# Design review: a nanobody against ribosomal protein bL21

The target was large ribosomal subunit protein bL21 from Planctomycetota.

Target sequence: MYAIIDNGGKQYKVRTGDEVQVDLMDAEEGELIEFDRVLMVGGNGEARIGTPALFGARVLAEVIRHEKGPKLTMMRFQATKTRQAKKGHRQKYTCVLIREIHPE

Starting nanobody, numbered sequentially along the chain: QVQLQESGGGLVMTGGSLRLSCAVSGRTFGSLDMAWFRQAPGKEREFVSGMFGAGTIIYSADSVKDRFTISRDKTKNTVYLQMNSLKPEDTAVYYCAATEPSGYTRIYSPESYDYWGQGTQVTVSS

Backbone model:
């Protein structure tokens, strides 16, 4: 069984036991969280699809850690010029462990 | 617009029982996630037990899960906390809390709950 959740405008296909990297959450490691916007549940018979979300469906997850993605450094070059701008940016994420999928 | 009112607190001896009630009024009842929190003097508010989804998902703090039971009566629009085998460390103000689904909820965190009752005092004497 799998679910598709909507978190922060992004969709994630999840199964129990998955570690999923979502956008940074203001939660502490070890916290239990509940995703309440479940768009679809499937993989155990007919798929259930929300309009737009399945009312009462929930996905429960545990916060494992916060992490940063790869450092992005951009340099732009124009004819006869070198723009020296160091822009260190790393996208911040929260890794969660999917504990339970409640289809309703 | 959701309003919560706790009742049923009081003084009880160690080993005794109490049942707390949380009357829910307002427009949206069946979609709320509901939880009980408690706050002892000098301590932070802590999660006790909660009812999530359509009332079918129950989580309780490890310290109470064998002694406390959350339940709901849809006809009375009321959530209950049955507290058995009470201990002095259960002494606290107990709060009913609720939130509407809006993304995600940090289940144990008071900050994730939008609506709060005024609290009811539970005192367990030795």
């Amino acid at each position: 069984m799998y679910a598709i959740i909507d978190n922060g405008g992004k969709q994630y296909k999840v199964r129990t036991g998955d570690e999923v990297q979502v956008d940074l959450m203001d939660a502490e490691e070890g916290e239990l969280i509940e995703f309440d916007r479940v768009l679809m549940v499937g993989g155990n018979g007919e798929a259930r699809i929300g309009t737009p979300a399945l009312f009462g469906a929930r996905v429960l997850a545990e916060v494992i850690r916060h992490e940063k993605g790869p450092k992005l450094t951009m340099m732009r070059f124009q004819a006869t010029k070198t723009r020296q701008a160091k822009k260190g940016h790393r996208q911040k994420y929260t890794c969660v462990l999917i504990r339970e999928i409640h289809p309703e | 617009q959701v309003q919560l009112q706790e009742s049923g607190g009081g003084l009880v001896m160690t080993g005794g029982s109490l049942r707390l009630s949380c009357a829910v009024s307002g427009r949206t009842f069946g979609s709320l996630d509901m939880a009980w929190f408690r706050q002892a003097p000098g301590k932070e508010r802590e999660f006790v037990s909660g009812m999530f989804g359509a009332g079918t998902i129950i989580y309780s703090a490890d310290s109470v899960k064998d002694r406390f039971t959350i339940s709901r009566d849809k006809t009375k629009n009321t959530v209950y906390l049955q507290m058995n085998s009470l201990k002095p460390e259960d002494t606290a103000v107990y709060y009913c809390a609720a939130t509407e689904p809006s993304g995600y909820t940090r289940i144990y965190s008071p900050e994730s709950y939008d609506y709060w009752g005024q609290g009811t005092q539970v005192t367990v004497s030795s």

All structures and binding outcomes here were computed, and none came from an experiment.

## CDR2 and CDR3 around the target's Glu31–Phe35 strand

With the starting nanobody as the baseline, Phe52Leu, Tyr59Val and Ile107Tyr sharply lowered predicted affinity. Val59 lost the tyrosine's contacts with target Leu32, Leu60 and Glu100, while Tyr107 lacked the backbone hydrogen bond that Ile107 had made to target Leu32. Leu52 still lay against target Glu34, so the other swaps seemed the likelier causes.

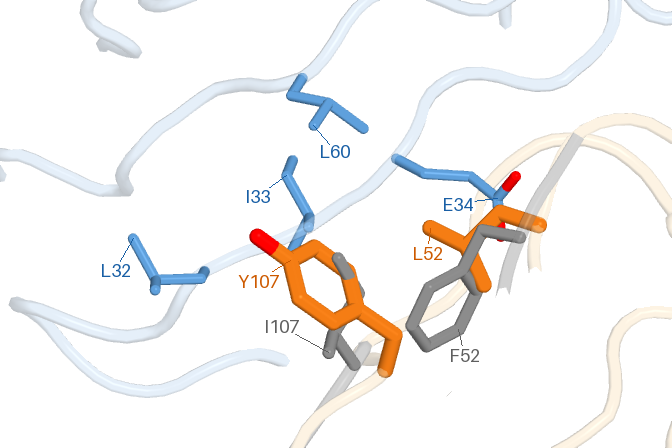
Ile107Tyr and Phe52Leu, with old side chains in gray, new ones in orange, and target Leu32, Ile33, Glu34 and Leu60 in blue. In every panel, a dashed line is a polar contact in that particular model; the text follows the consensus of the predictions, so the two can differ.

Next to the running best, still the starting nanobody, the Gly53Leu, Tyr59Trp and Tyr104Arg design was predicted to bind far worse. It could not be placed reliably on the target. Binder Tyr104 had rested on target Met25 and Phe35, a nonpolar patch that may suit arginine poorly.

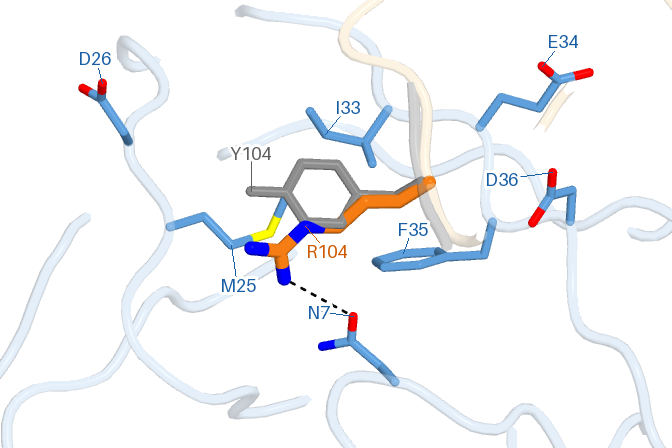
Tyr104Arg beside target Met25, Ile33 and Phe35.

Asp33Asn, Arg106Lys and Ser109Val brought no real shift in modelled binding and were not kept. The first two swaps gave up salt bridges to target Arg58 and Glu31, respectively. New contacts may have compensated: Val109 met target Glu31, and binder Tyr59 and Tyr104 gained hydrogen bonds to target Glu34 and Asp36.

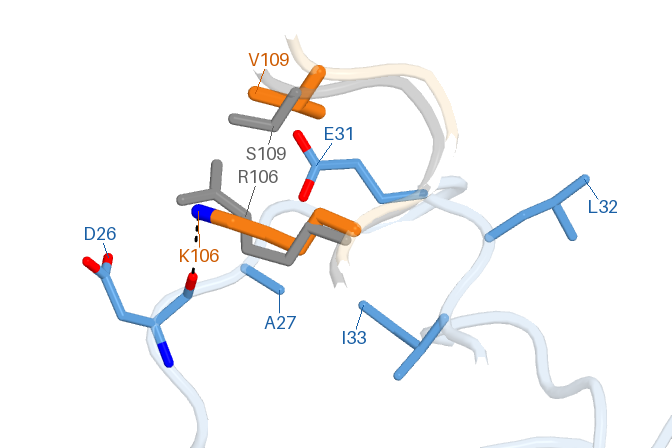
Arg106Lys and Ser109Val near target Asp26, Ala27 and Glu31.

Introducing Ser31Arg, Ile57Val, Tyr104Trp and Thr105Arg raised predicted binding, and this design became the running best. Trp104 kept the contacts with target Met25 and Phe35, and its larger ring also reached Asp26, Ala27 and Ile33. Arg105 preserved the backbone pairing with target Glu34 and added salt bridges to Glu34 and Asp36. Arg31 leaned on target Phe55, while Val57 retained contact with target Arg58 and His102. Broader packing and complementary charge plausibly helped, though no swap was isolated.

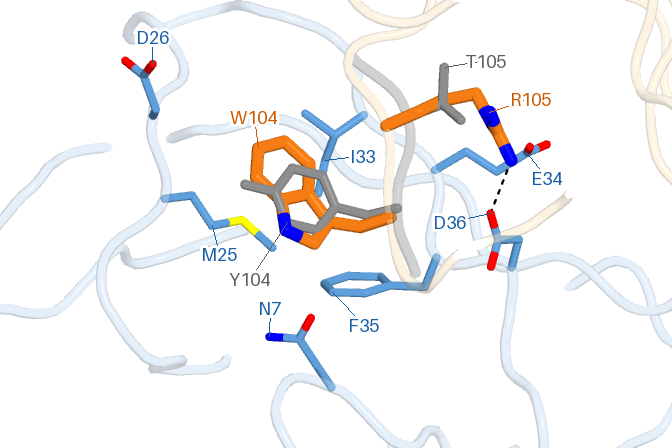
Tyr104Trp and Thr105Arg with target Met25, Glu34, Phe35 and Asp36.

## The target's acidic pair, Glu34 and Asp36

The design with Asp33Glu, Gly53Asn, Ala54Thr and Arg105Leu was computed to be affinity-reducing. Leu105 held the backbone bond to target Glu34 but could form neither salt bridge, a likely cost. Thr54 picked up target Phe55 as binder Arg31 lost it, and Glu33 still paired with target Arg58.

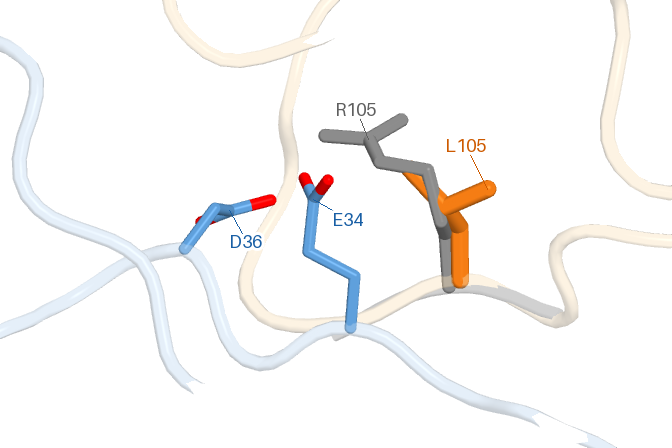
Arg105Leu beside target Glu34 and Asp36.

With the running best as the baseline, Asp33Glu, Gly53Glu, Gly103Asp and Arg105Tyr greatly lowered expected affinity. No dependable bound structure emerged. Binder Gly103 had hydrogen-bonded to target Asp36, so putting an acid there while removing the nearby arginine may have caused repulsion.

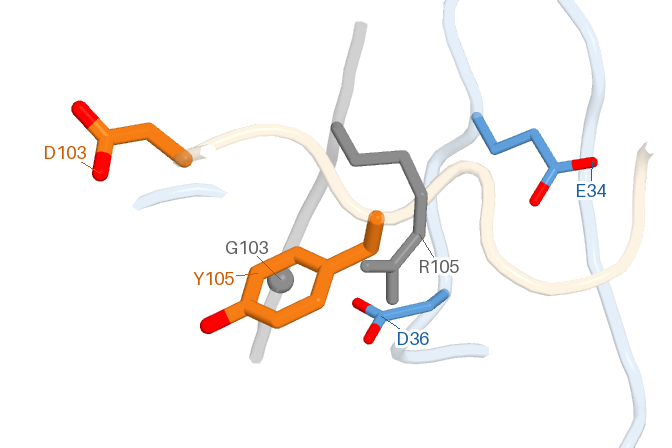
Arg105Tyr and Gly103Asp with target Glu34 and Asp36.

Next to the running best, the Phe52Met, Gly103Asp, Arg105Lys and Ile107Lys design was predicted to bind much worse. Its position on the target was also uncertain. Lysine kept the charge at binder position 105, but Asp103 again introduced an acid beside target Asp36, and Lys107 replaced a hydrophobic contact with target Leu32 and Ile33. Either could have contributed.

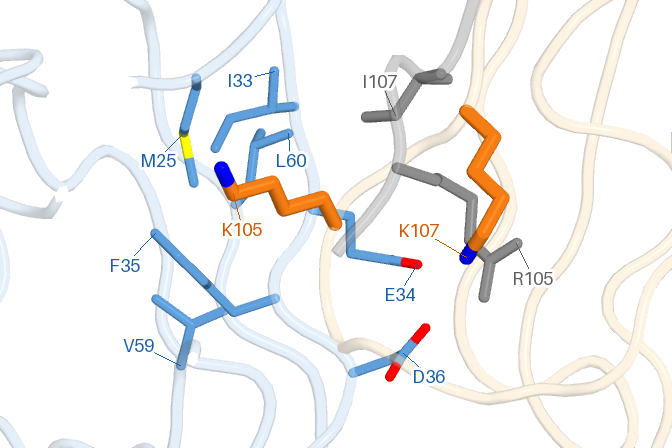
Arg105Lys and Ile107Lys, laid onto the earlier design's pose, near target Ile33, Glu34 and Asp36.

Phe52Arg, Ser102Asn and Arg105Trp brought a steep decline in modelled binding. Arg52 gained a salt bridge to target Glu34 but sat close to the positive charge of target Arg58. Trp105 hydrogen-bonded to target Glu34 without replacing the arginine's salt bridges, and Asn102 kept the backbone bond to target Asp36. Moving the positive charge to position 52 appeared a poor trade.

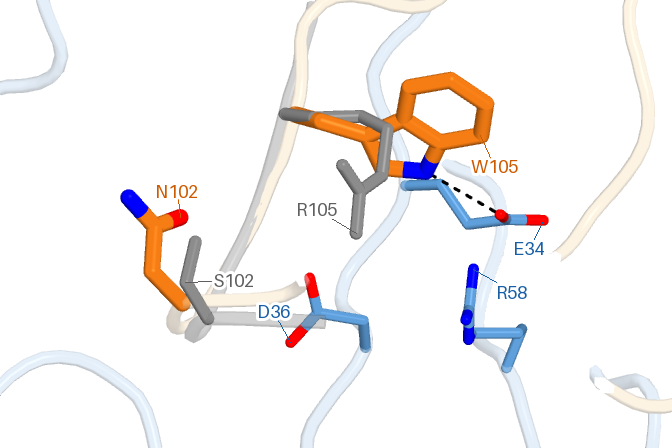
Arg105Trp and Ser102Asn with target Glu34, Asp36 and Arg58.

## The flanks at target Glu31, Phe55 and Arg58

Introducing Arg106His alone lowered predicted binding drastically. Arg106 had lain along target Ala27 and Glu31, whereas the histidine design found no convincing placement. Since lysine had been tolerated alongside other swaps, this position probably needed a long, flexible, positive side chain.

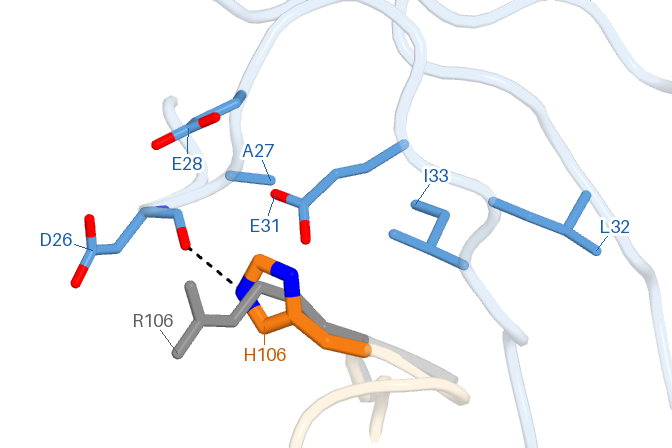
Arg106His among target Asp26, Ala27, Glu28 and Glu31.

The single swap Phe52Ser was computed to be affinity-enhancing and joined the running best. The phenylalanine had pressed against target Glu34, while serine only grazed target Arg58. Binder Ala54 took over from Arg31 at target Phe55, and binder Arg105 lost its salt bridge to target Asp36. These contacts did not readily explain the gain, though removing a bulky ring from beside charged residues may have helped.

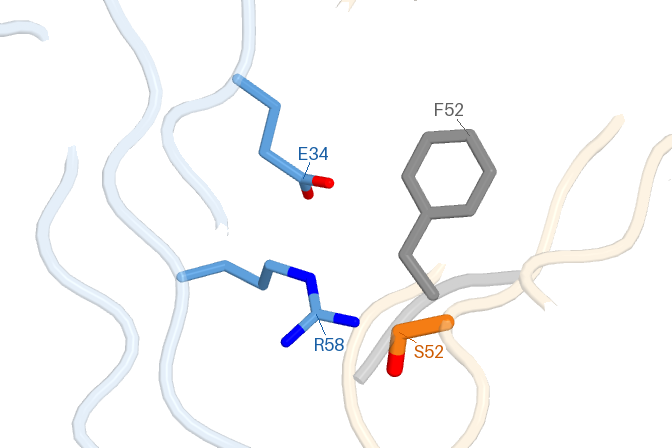
Phe52Ser with target Glu34 and Arg58.

With the new running best as the baseline, Gly30His, Pro101Val and Tyr108Ile lowered predicted affinity. Ile108 lost the tyrosine's contact with target Leu32, the most visible cost. Val101 still met target Asp36, although it may have braced the loop less than proline, and His30 stayed at the fringe of target Phe55.

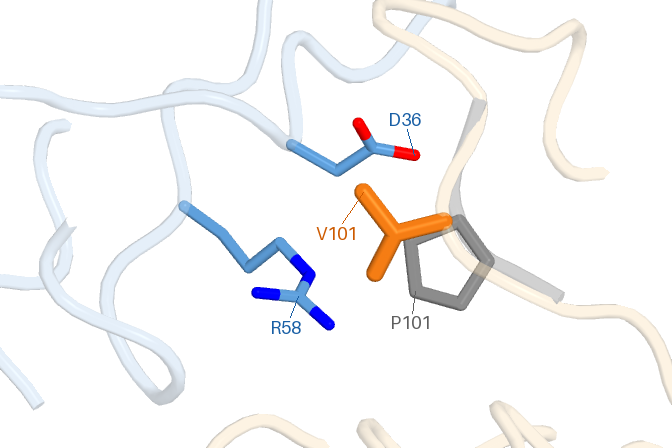
Pro101Val near target Asp36 and Arg58.

Next to the running best, the Ala54Val design was expected to bind about equally well, and it was not carried forward. Valine kept the contact with target Phe55 and added Gly56, but the extra surface apparently offered little.

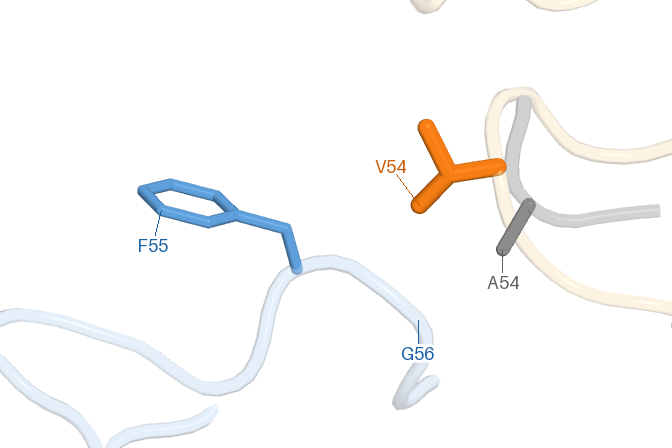
Ala54Val beside target Phe55 and Gly56.

Gly53Ala, Ala54Gly and Ile58Thr brought an improvement in modelled binding and entered the running best. Contact with target Phe55 passed from binder position 54 to Ala53. Binder Ser52 now hydrogen-bonded to target Glu34 and rested against Arg58, and binder Trp104 gained a backbone hydrogen bond to target Asp36. Shifting the methyl group may have let CDR2 settle more closely, though Thr58, which made no lasting target contact, could have acted indirectly.

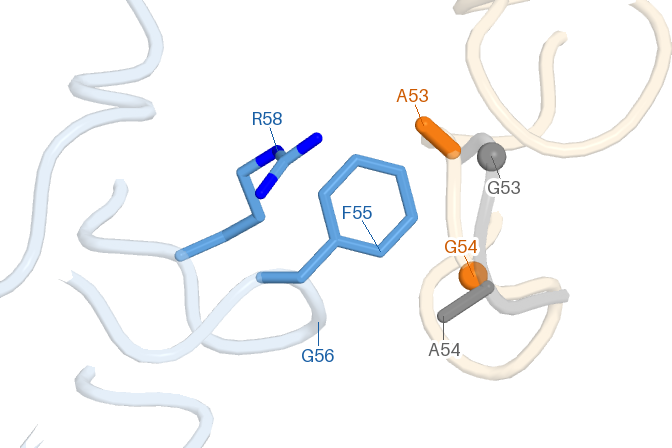
Gly53Ala and Ala54Gly with target Phe55, Gly56 and Arg58.

## The strand surface at target Leu32, Glu34 and Leu60

Introducing Gly30Leu, Ser52Phe and Arg105Ala lowered predicted binding by a wide margin. Target Glu34 lost its hydrogen bonds from binder Ser52 and Tyr59 and its salt bridge from Arg105. Phe52 touched target Glu34, Arg58 and Leu60, but that packing seemed no substitute for polar partners. Leu30 remained peripheral.

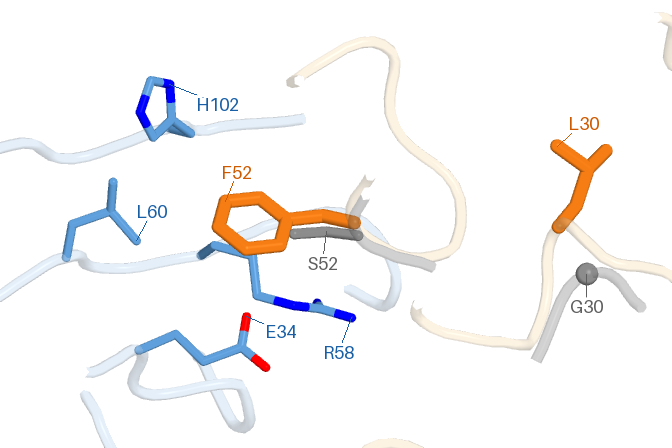
Ser52Phe and Gly30Leu with target Glu34, Arg58, Leu60 and His102.

The design with Gly30Ala, Arg105Pro, Tyr108Pro and Ser109Gly was computed to be strongly affinity-reducing. It yielded no trustworthy complex. Proline lacks a backbone NH, so Pro105 may have disrupted pairing with target Glu34 as well as removing the salt bridge. Pro108 also took away the ring that had covered target Leu32.

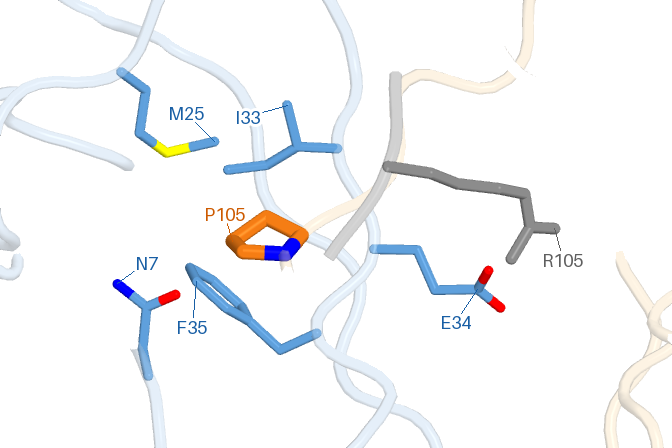
Arg105Pro near target Ile33, Glu34 and Phe35.

Against the running best, Ala53Glu, Thr56Glu and Ile107Val kept predicted affinity near baseline and were not adopted. Glu53 added a salt bridge to target Arg58, but Glu56 lost the threonine's hydrogen bond to the backbone of target Glu104. Val107 kept its backbone bond to target Leu32 while losing contact with Glu34. The gains and losses may have cancelled.

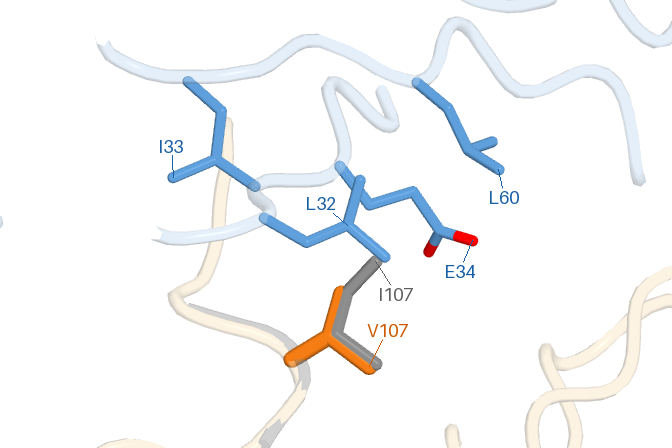
Ile107Val with target Leu32, Ile33, Glu34 and Leu60.

## The whole interface

The best design overall carried Ser31Arg, Phe52Ser, Gly53Ala, Ala54Gly, Ile57Val, Ile58Thr, Tyr104Trp and Thr105Arg. It was predicted to bind far better than the starting nanobody, with a confidently modelled interface.

Final sequence: QVQLQESGGGLVMTGGSLRLSCAVSGRTFGRLDMAWFRQAPGKEREFVSGMSAGGTVTYSADSVKDRFTISRDKTKNTVYLQMNSLKPEDTAVYYCAATEPSGWRRIYSPESYDYWGQGTQVTVSS

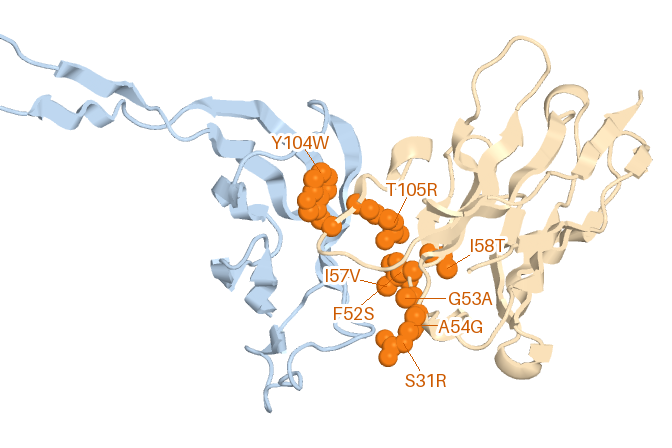
The final complex, with the target in pale blue, the binder in pale orange and side chains that differ from the start as orange spheres.

The predictions favored a CDR3 whose backbone paired with target Asp36, Glu34 and Leu32 through binder positions 103, 105 and 107. On that frame they preferred glycine at 103, a large aromatic at 104 over target Met25 and Phe35, and arginine at 105 facing target Glu34. A long positive side chain at 106, a branched aliphatic at 107 and tyrosine at 108 completed the loop. In CDR2 they favored small, polar serine at 52, contact with target Phe55 from 53, and tyrosine at 59 against target Glu34 and Leu60.

The predictions argued against histidine at binder position 106, a bulky residue at 52, aspartate at 103, positive charge at 104 or 107, and proline at 105 or 108. Every design that replaced Arg105 was predicted to bind worse, though each carried other swaps. Of these preferences, only those at 52 and 106 were supported by single swaps, and the rest were inferred from combinations.